Remodelling a Minibinder Against a Phage Protein

The target was a phage protein from the Terrabacteria group, or possibly one domain of it. Its binding site combined helical surfaces with an adjoining loop and the C-terminal tail. All structures and binding outcomes described here came from computation, and none was measured.

Target sequence: MFEANGKKYELKFNLKRIEMIENAMGMPSMPELFKNRGMLSISSLKAYIAYALKEEDGDTFVKPKEGMEMADKLIEESGYLAVNEAVVTAIQRDCPFLFPAD

The starting design was a 90-residue minibinder: SSVERIERYLKELEEELEKEKDSNDKRILKVYVIMIRSALRYLRRTPPSNPKSAEMLEYAKRLAREFLEVFRRLSPNSEALRELEEALRE

Folding the sequences together gives this model.
Amino acid sequence: MFEANGKKYELKFNLKRIEMIENAMGMPSMPELFKNRGMLSISSLKAYIAYALKEEDGDTFVKPKEGMEMADKLIEESGYLAVNEAVVTAIQRDCPFLFPAD
Amino acid sequence: SSVERIERYLKELEEELEKEKDSNDKRILKVYVIMIRSALRYLRRTPPSNPKSAEMLEYAKRLAREFLEVFRRLSPNSEALRELEEALRE
């Protein structure tokens, strides 16, 4: 849970959001995650955050440009390891069908 | 089986990990648990004859050994740690 401008946000994934992330990165999501033992590059981590930020009490996803700015702030304030752990945890929680690899 | 033993002791270590105060080591270990468990789930669903089963087992064991190296920094005397080490020698 994150707060900005009096609103509470959470990370939320589904197949559509994963597809948008892959399109933005220009590469498949899961091979990187497995190859790197669950540790994402900064550029990948930002994309995951930007497209997964959703208002806690609804179905409203943050717009990608705003999400990228919020991702920068989250990483700078919380640290890489905390944010990476939160993202991987949320992907596994919301998209368990992406685990394991084919 | 080896997979069942690894999964059991990993679960015990995860429960011990949740009691630890927040730290960079704890965050690293939580990610390792997710990746190891994913590999173990694949192994339970996939026939041993599938070529990917051998690769995935090696992946799971390698990650479990790395997990233990980090876990030892938090709780070197954990009984579950020693049990998982034994399971990985098989």

The binder met the site mainly through its second helix, with a few contacts from the third. Each round changed the current lead, initially the starting design, and was compared with it. Substitutions always refer to the binder.

Round 1 introduced p.Arg27His in the second helix, where arginine had packed against target Leu81 and Ala82. When it was applied, predicted binding strengthened greatly, and the variant became the current lead. Histidine kept both contacts and added packing and a hydrogen bond to target Glu85. Its compact ring probably suited a spot where nonpolar surface bordered a carboxylate.

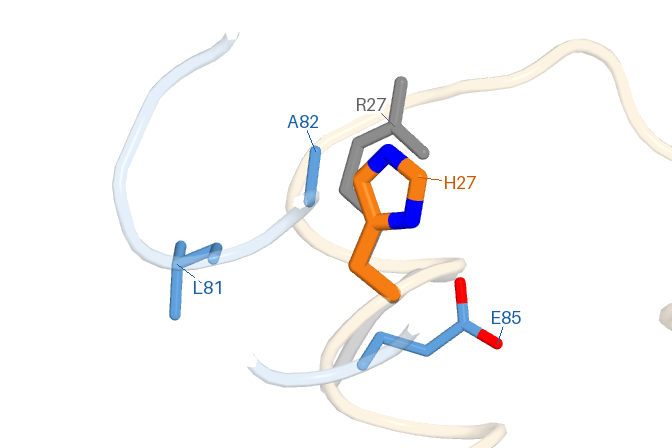
The p.Arg27His substitution beside target Leu81, Ala82 and Glu85, with the old side chain gray, the new one orange and target residues blue. In every panel, a dashed line is a polar contact in that particular model; some don't hold up in repeat predictions, and the text doesn't count them.

Round 2 combined p.Met35Phe and p.Arg62Gly. Met35 had touched target Leu33, Phe34 and Gly38, while Arg62, in the third helix, lay near the like-charged target Arg37. As for this pair, the binder ended up binding better in the model, and both were carried forward. Phe35 kept methionine's contacts and also reached target Arg37, Val88 and Phe99, while Gly62 made no steady contact. Binder Ile28 and Val31 gained target Met39. Fuller hydrophobic packing, relief of repulsion or both could have been responsible.

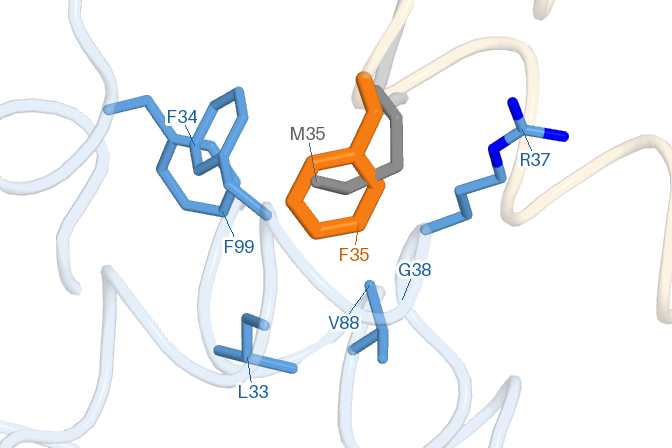
The p.Met35Phe substitution among target Leu33, Phe34, Arg37, Gly38, Val88 and Phe99.

Round 3 brought p.Ile28Met, p.Val31Glu and p.Arg45Ile. On the target, Ile28 had touched Met39 and Leu81, Val31 had sat among Gly38, Met39, Glu85 and Val88, and Arg45 had grazed Ala101 and Asp102. This combination tended to worsen predicted binding severely and was dropped. No reliable bound arrangement emerged. Crowding a glutamate against target Glu85 was a plausible cause, though it was not tested alone.

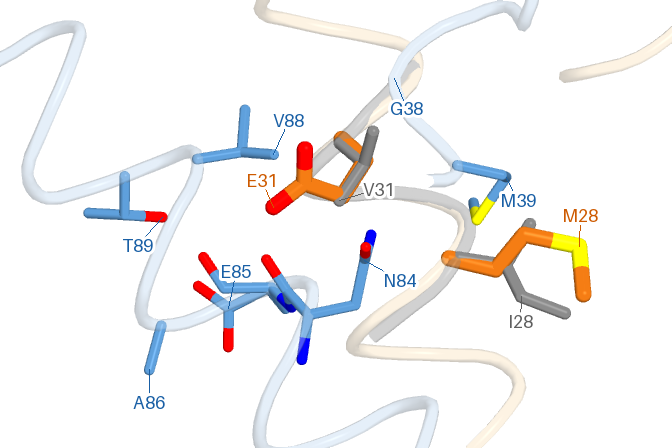
The p.Val31Glu and p.Ile28Met substitutions, laid onto the earlier design's pose, near target Gly38, Met39, Glu85 and Val88.

Round 4 made p.Asn24Ser, p.Ile28Val and p.Tyr42Lys. Asn24 had rested on target Leu81, Ile28 on Leu81 and Met39, and Tyr42 on Pro100. The variant engaged the target less strongly than the current lead did, by prediction, and was discarded. Ser24 and Lys42 only brushed their partners, and Val28 lost Met39. Thinner packing, here and at binder Val31 and Ser38, apparently outweighed a new salt bridge from binder Arg41 to target Asp102.

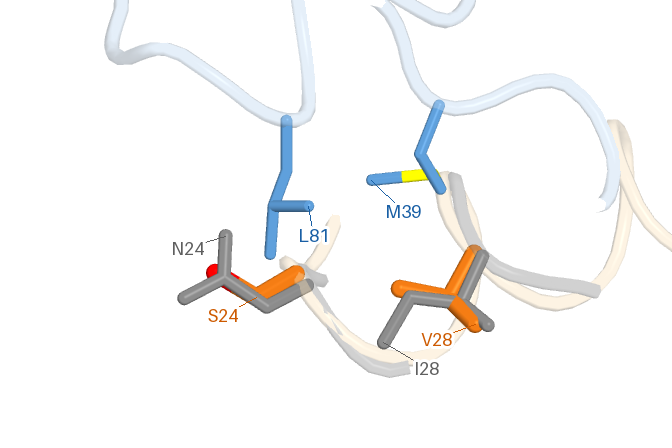
The p.Ile28Val and p.Asn24Ser substitutions near target Met39 and Leu81.

Round 5 paired p.Tyr32Lys with p.Glu66Asp. Tyr32 had skimmed target Arg37 and Met39, and Glu66 had packed against Arg37 and formed a salt bridge with it. The variant was predicted to bind about as strongly, so the current lead stayed. Asp66 kept the salt bridge without the packing, Lys32 found no steady partner, and the binder's packing on target Met39 disappeared. The lost contacts seemed to contribute little.

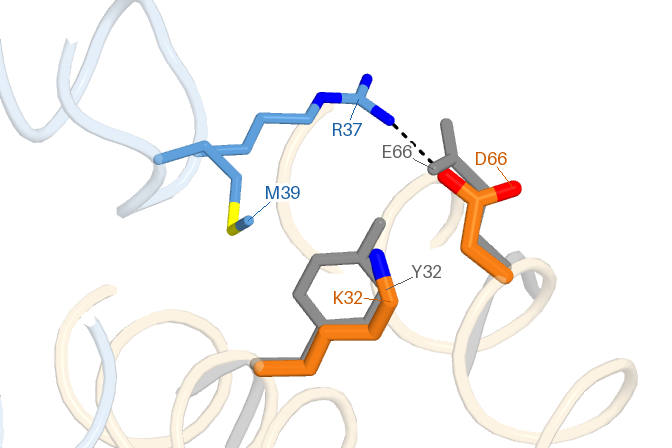
The p.Glu66Asp and p.Tyr32Lys substitutions near target Arg37 and Met39.

Round 6 introduced p.Ile28Leu, p.Lys30Arg and p.Tyr59Arg. Ile28 had spanned target Met39 and Leu81, Lys30 had formed a salt bridge with target Glu85, and Tyr59 had packed on target Phe34 and hydrogen-bonded to its backbone. When these were applied, modelled binding weakened, and none was kept. Both arginines preserved their predecessors' contacts, while Leu28 lost Leu81. That loss was not a sufficient explanation, since the effects of the three substitutions could not be separated.

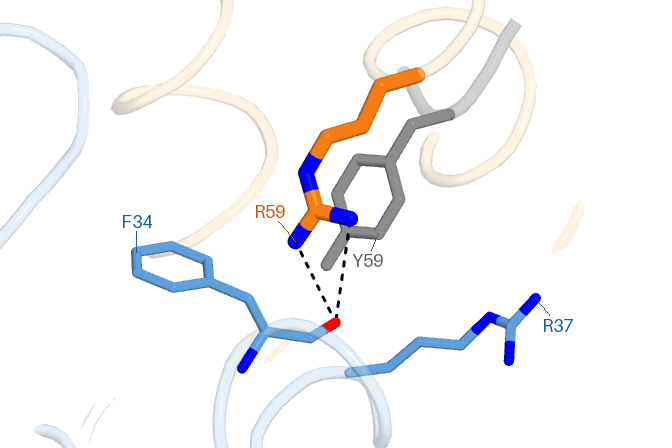
The p.Tyr59Arg substitution beside target Phe34 and Arg37.

Round 7 combined p.Ile28Phe, p.Lys30Arg and p.Val31Tyr. The old residues had together covered target Gly38, Met39, Leu81, Glu85 and Val88. As for this set, the binder ended up with far worse predicted binding, and the current lead stood. The model could not place the variant with confidence. Two added aromatic rings may have held the helix off the surface, particularly at position 31, where valine had lain close against target Gly38.

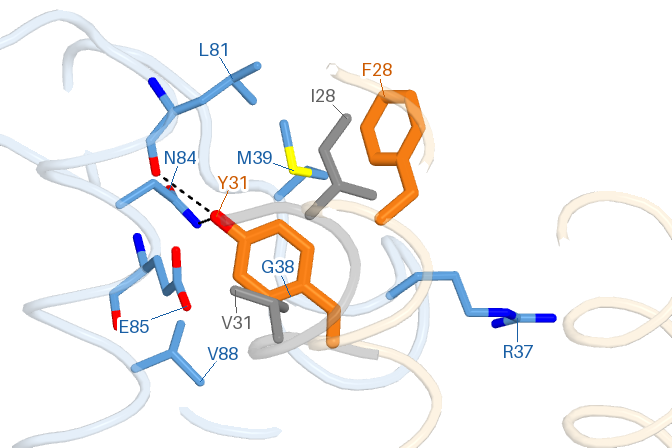
The p.Val31Tyr and p.Ile28Phe substitutions near target Gly38, Met39, Leu81 and Glu85.

Round 8 made p.Ile34Leu and p.Tyr42Met. Ile34 had packed on target Val88, Gln92 and Phe99, and Tyr42 on Pro100. The pair tended to worsen computed binding sharply and was set aside. Met42 still touched Pro100, but Leu34 missed Phe99. Binder Ser38 also left Phe99, and Val31 left Val88, although Arg41 gained contacts with the target's tail. Isoleucine's branching may have fitted this patch better, but the contacts did not fully explain so large a drop.

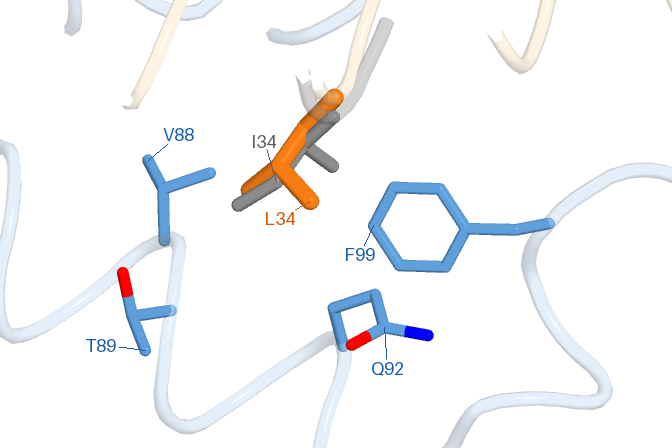
The p.Ile34Leu substitution beside target Val88, Thr89, Gln92 and Phe99.

Round 9 tested p.Tyr32Lys alone, replacing the tyrosine that had lightly touched target Arg37 and Met39. The variant engaged the modelled target about as strongly as the current lead did and was not adopted. Lys32 again had no steady contact. Packing on target Met39 was lost, while binder Met56 gained target Phe34 and binder Tyr59 gained target Arg37. Position 32 appeared to be peripheral in this design.

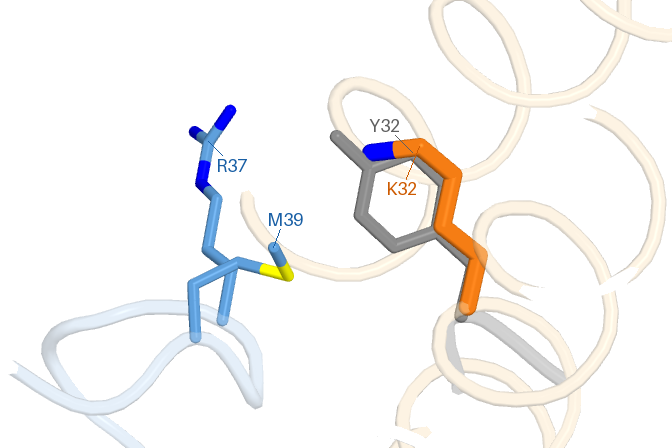
The p.Tyr32Lys substitution near target Arg37 and Met39.

Round 10 brought p.Ile28Asn, p.Tyr42Val and p.Tyr59Glu. The old residues had touched, respectively, target Met39 and Leu81, Pro100, and Phe34. The variant was predicted to bind more strongly and became the current lead, with all three retained. Asn28 hydrogen-bonded to target Arg37, Val42 kept Pro100, and Glu59 made no steady contact. Binder Tyr32 now packed on Arg37, and binder Ser38 and Arg41 on Pro100, while Val31 and Ser38 gave up some hydrophobic partners. The helix seemed to have settled differently, with no single substitution clearly responsible.

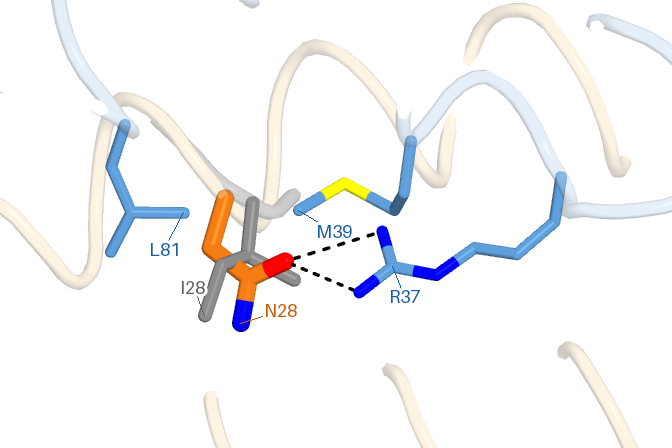
The p.Ile28Asn substitution among target Arg37, Met39 and Leu81.

Round 11 introduced p.Asn24Trp, p.Asn28Glu and p.Arg41Asp. Asn24 had touched target Leu81, Asn28 had bonded to target Arg37, and Arg41 had packed on the tail, forming a salt bridge with target Asp102. When these were applied, expected binding weakened drastically, and they were rejected. No trustworthy complex was obtained. Asp41 would have turned attraction to Asp102 into repulsion, although the other substitutions might also have contributed.

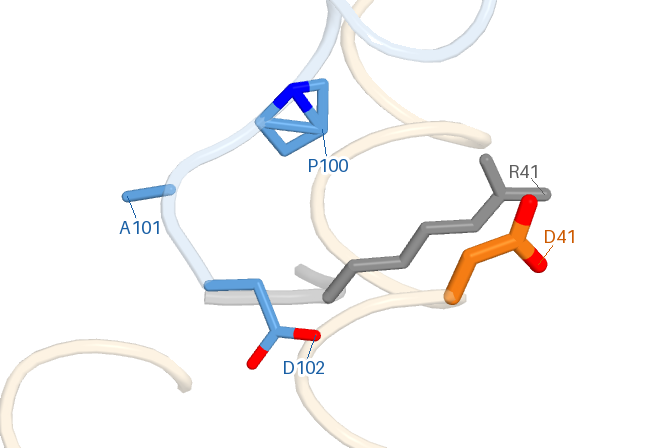
The p.Arg41Asp substitution near target Pro100, Ala101 and Asp102.

Round 12 made only p.Arg45Tyr. In the current lead, Arg45 hydrogen-bonded to the backbone of target Ala101 and Asp102. As for this substitution, the binder ended up binding worse in the model, so arginine stayed. Tyr45 packed on Asp102 and kept that backbone bond but lost the one to Ala101, and binder Tyr32 left target Arg37. A neutral hydroxyl probably served the acidic chain end less well than a positive group with several hydrogen-bond donors.

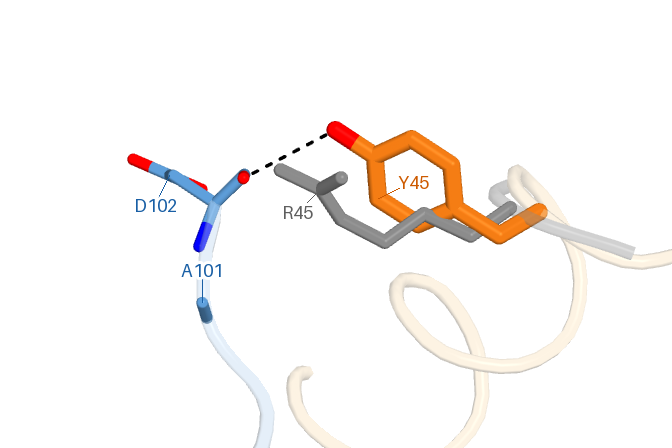
The p.Arg45Tyr substitution beside target Ala101 and Asp102.

Round 13 tested p.Val31Lys, where valine had packed against target Gly38 and Glu85. This substitution tended to worsen predicted binding greatly and was not kept. The variant had no dependable docked position, despite offering Glu85 an opposite charge. Since variants carrying glutamate or tyrosine here had behaved similarly, limited room was a likelier explanation than charge.

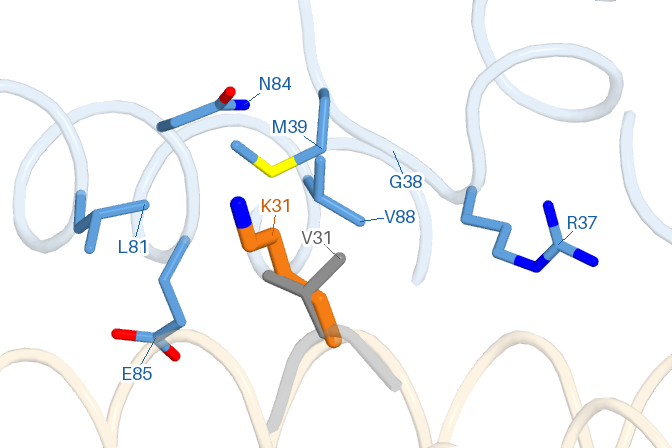
The p.Val31Lys substitution near target Gly38, Met39, Glu85 and Val88.

Round 14 combined p.Asn24His, p.Val42Ile and p.Arg45Met. Asn24 had touched target Leu81, Val42 target Pro100, and Arg45 the tail's backbone. The variant engaged the target far less strongly than the current lead did in the calculations and was dropped. His24 and Ile42 kept the old contacts, but Met45 merely grazed Pro100 and Ala101, and binder Tyr32 lost target Arg37. Methionine's inability to donate side-chain hydrogen bonds probably accounted for part of the decline.

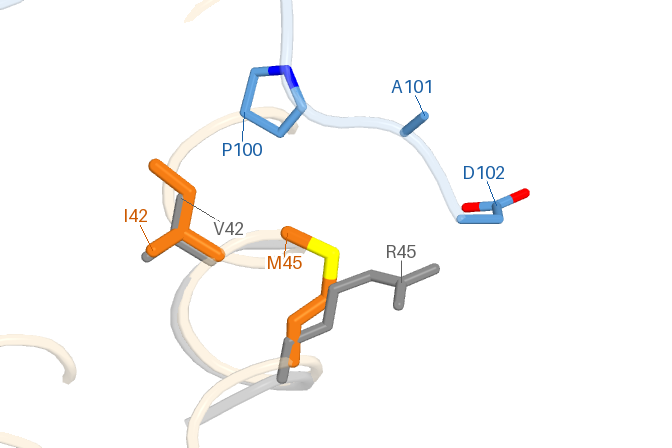
The p.Arg45Met and p.Val42Ile substitutions beside target Pro100, Ala101 and Asp102.

Round 15 paired p.Asn28Trp with p.Ile34Gln. Asn28 had bonded to target Arg37, and Ile34 had packed on target Val88, Gln92 and Phe99. The variant was expected to bind less strongly, leaving the current lead in place. Trp28 traded its bond for packing on Met39 and Leu81, and binder Val31 regained Val88. Gln34 hydrogen-bonded to Gln92 but lost both hydrophobic partners. The new contacts apparently did not repay those surrendered.

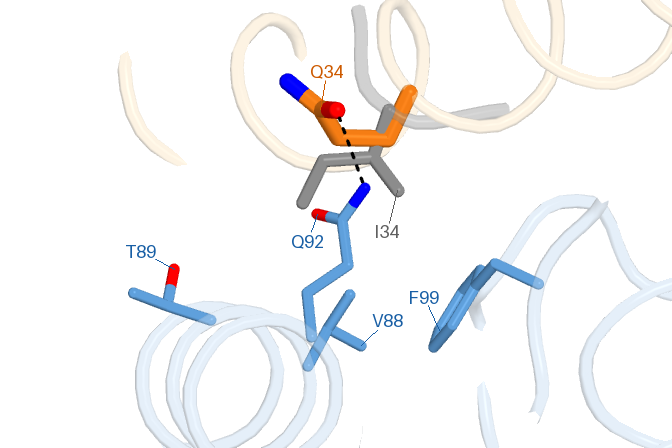
The p.Ile34Gln substitution beside target Val88, Thr89, Gln92 and Phe99.

Round 16 introduced p.Arg45Ser, replacing the arginine bonded to the backbone of target Ala101 and Asp102. When it was applied, predicted binding weakened, and arginine was retained. Ser45 made no steady contact, and binder Tyr32 again lost target Arg37. Serine was presumably too short to reach the tail and, like the other replacements here, lacked a positive charge.

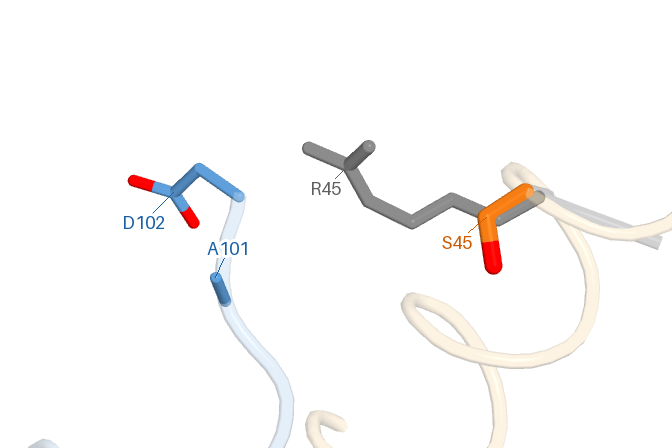
The p.Arg45Ser substitution near target Ala101 and Asp102.

The best design was the product of round 10, carrying p.Arg27His, p.Ile28Asn, p.Met35Phe, p.Tyr42Val, p.Tyr59Glu and p.Arg62Gly. It was predicted to bind far better than the starting design, with a confidently modelled interface.

Final sequence: SSVERIERYLKELEEELEKEKDSNDKHNLKVYVIFIRSALRVLRRTPPSNPKSAEMLEEAKGLAREFLEVFRRLSPNSEALRELEEALRE

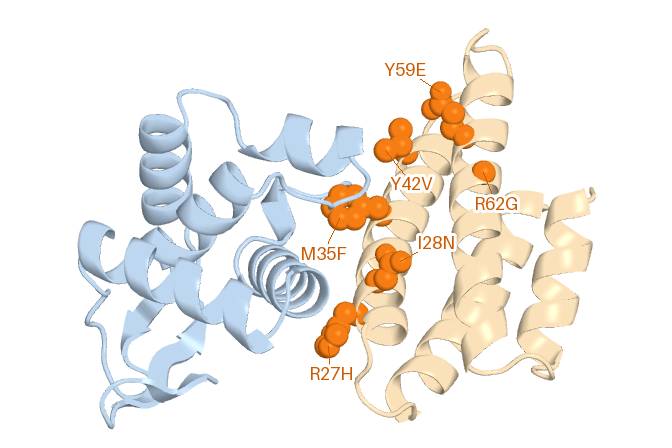
The whole final complex, with the target pale blue, the binder pale orange and side chains that differ from the start shown as orange spheres.

Overall, the predictions favored a binder whose second helix had a hydrophobic middle flanked by polar contacts. The middle comprised a small Val31 against target Gly38, a branched Ile34 against target Val88 and Phe99, and an aromatic Phe35 reaching from that pair to target Leu33 and Phe34. At one end, binder His27 and Lys30 addressed target Glu85, and Asn28 bonded to target Arg37. At the other, binder Val42 covered target Pro100, while the long, positive Arg41 and Arg45 held the acidic tail. Support was clearest for His27, Val31 and Arg45, whose positions were varied singly. The predictions argued against long or bulky side chains at binder position 31 and neutral ones at 45 and, more tentatively, against replacing Ile34, putting an acid at 41 or leaving a positive charge at 62 beside target Arg37.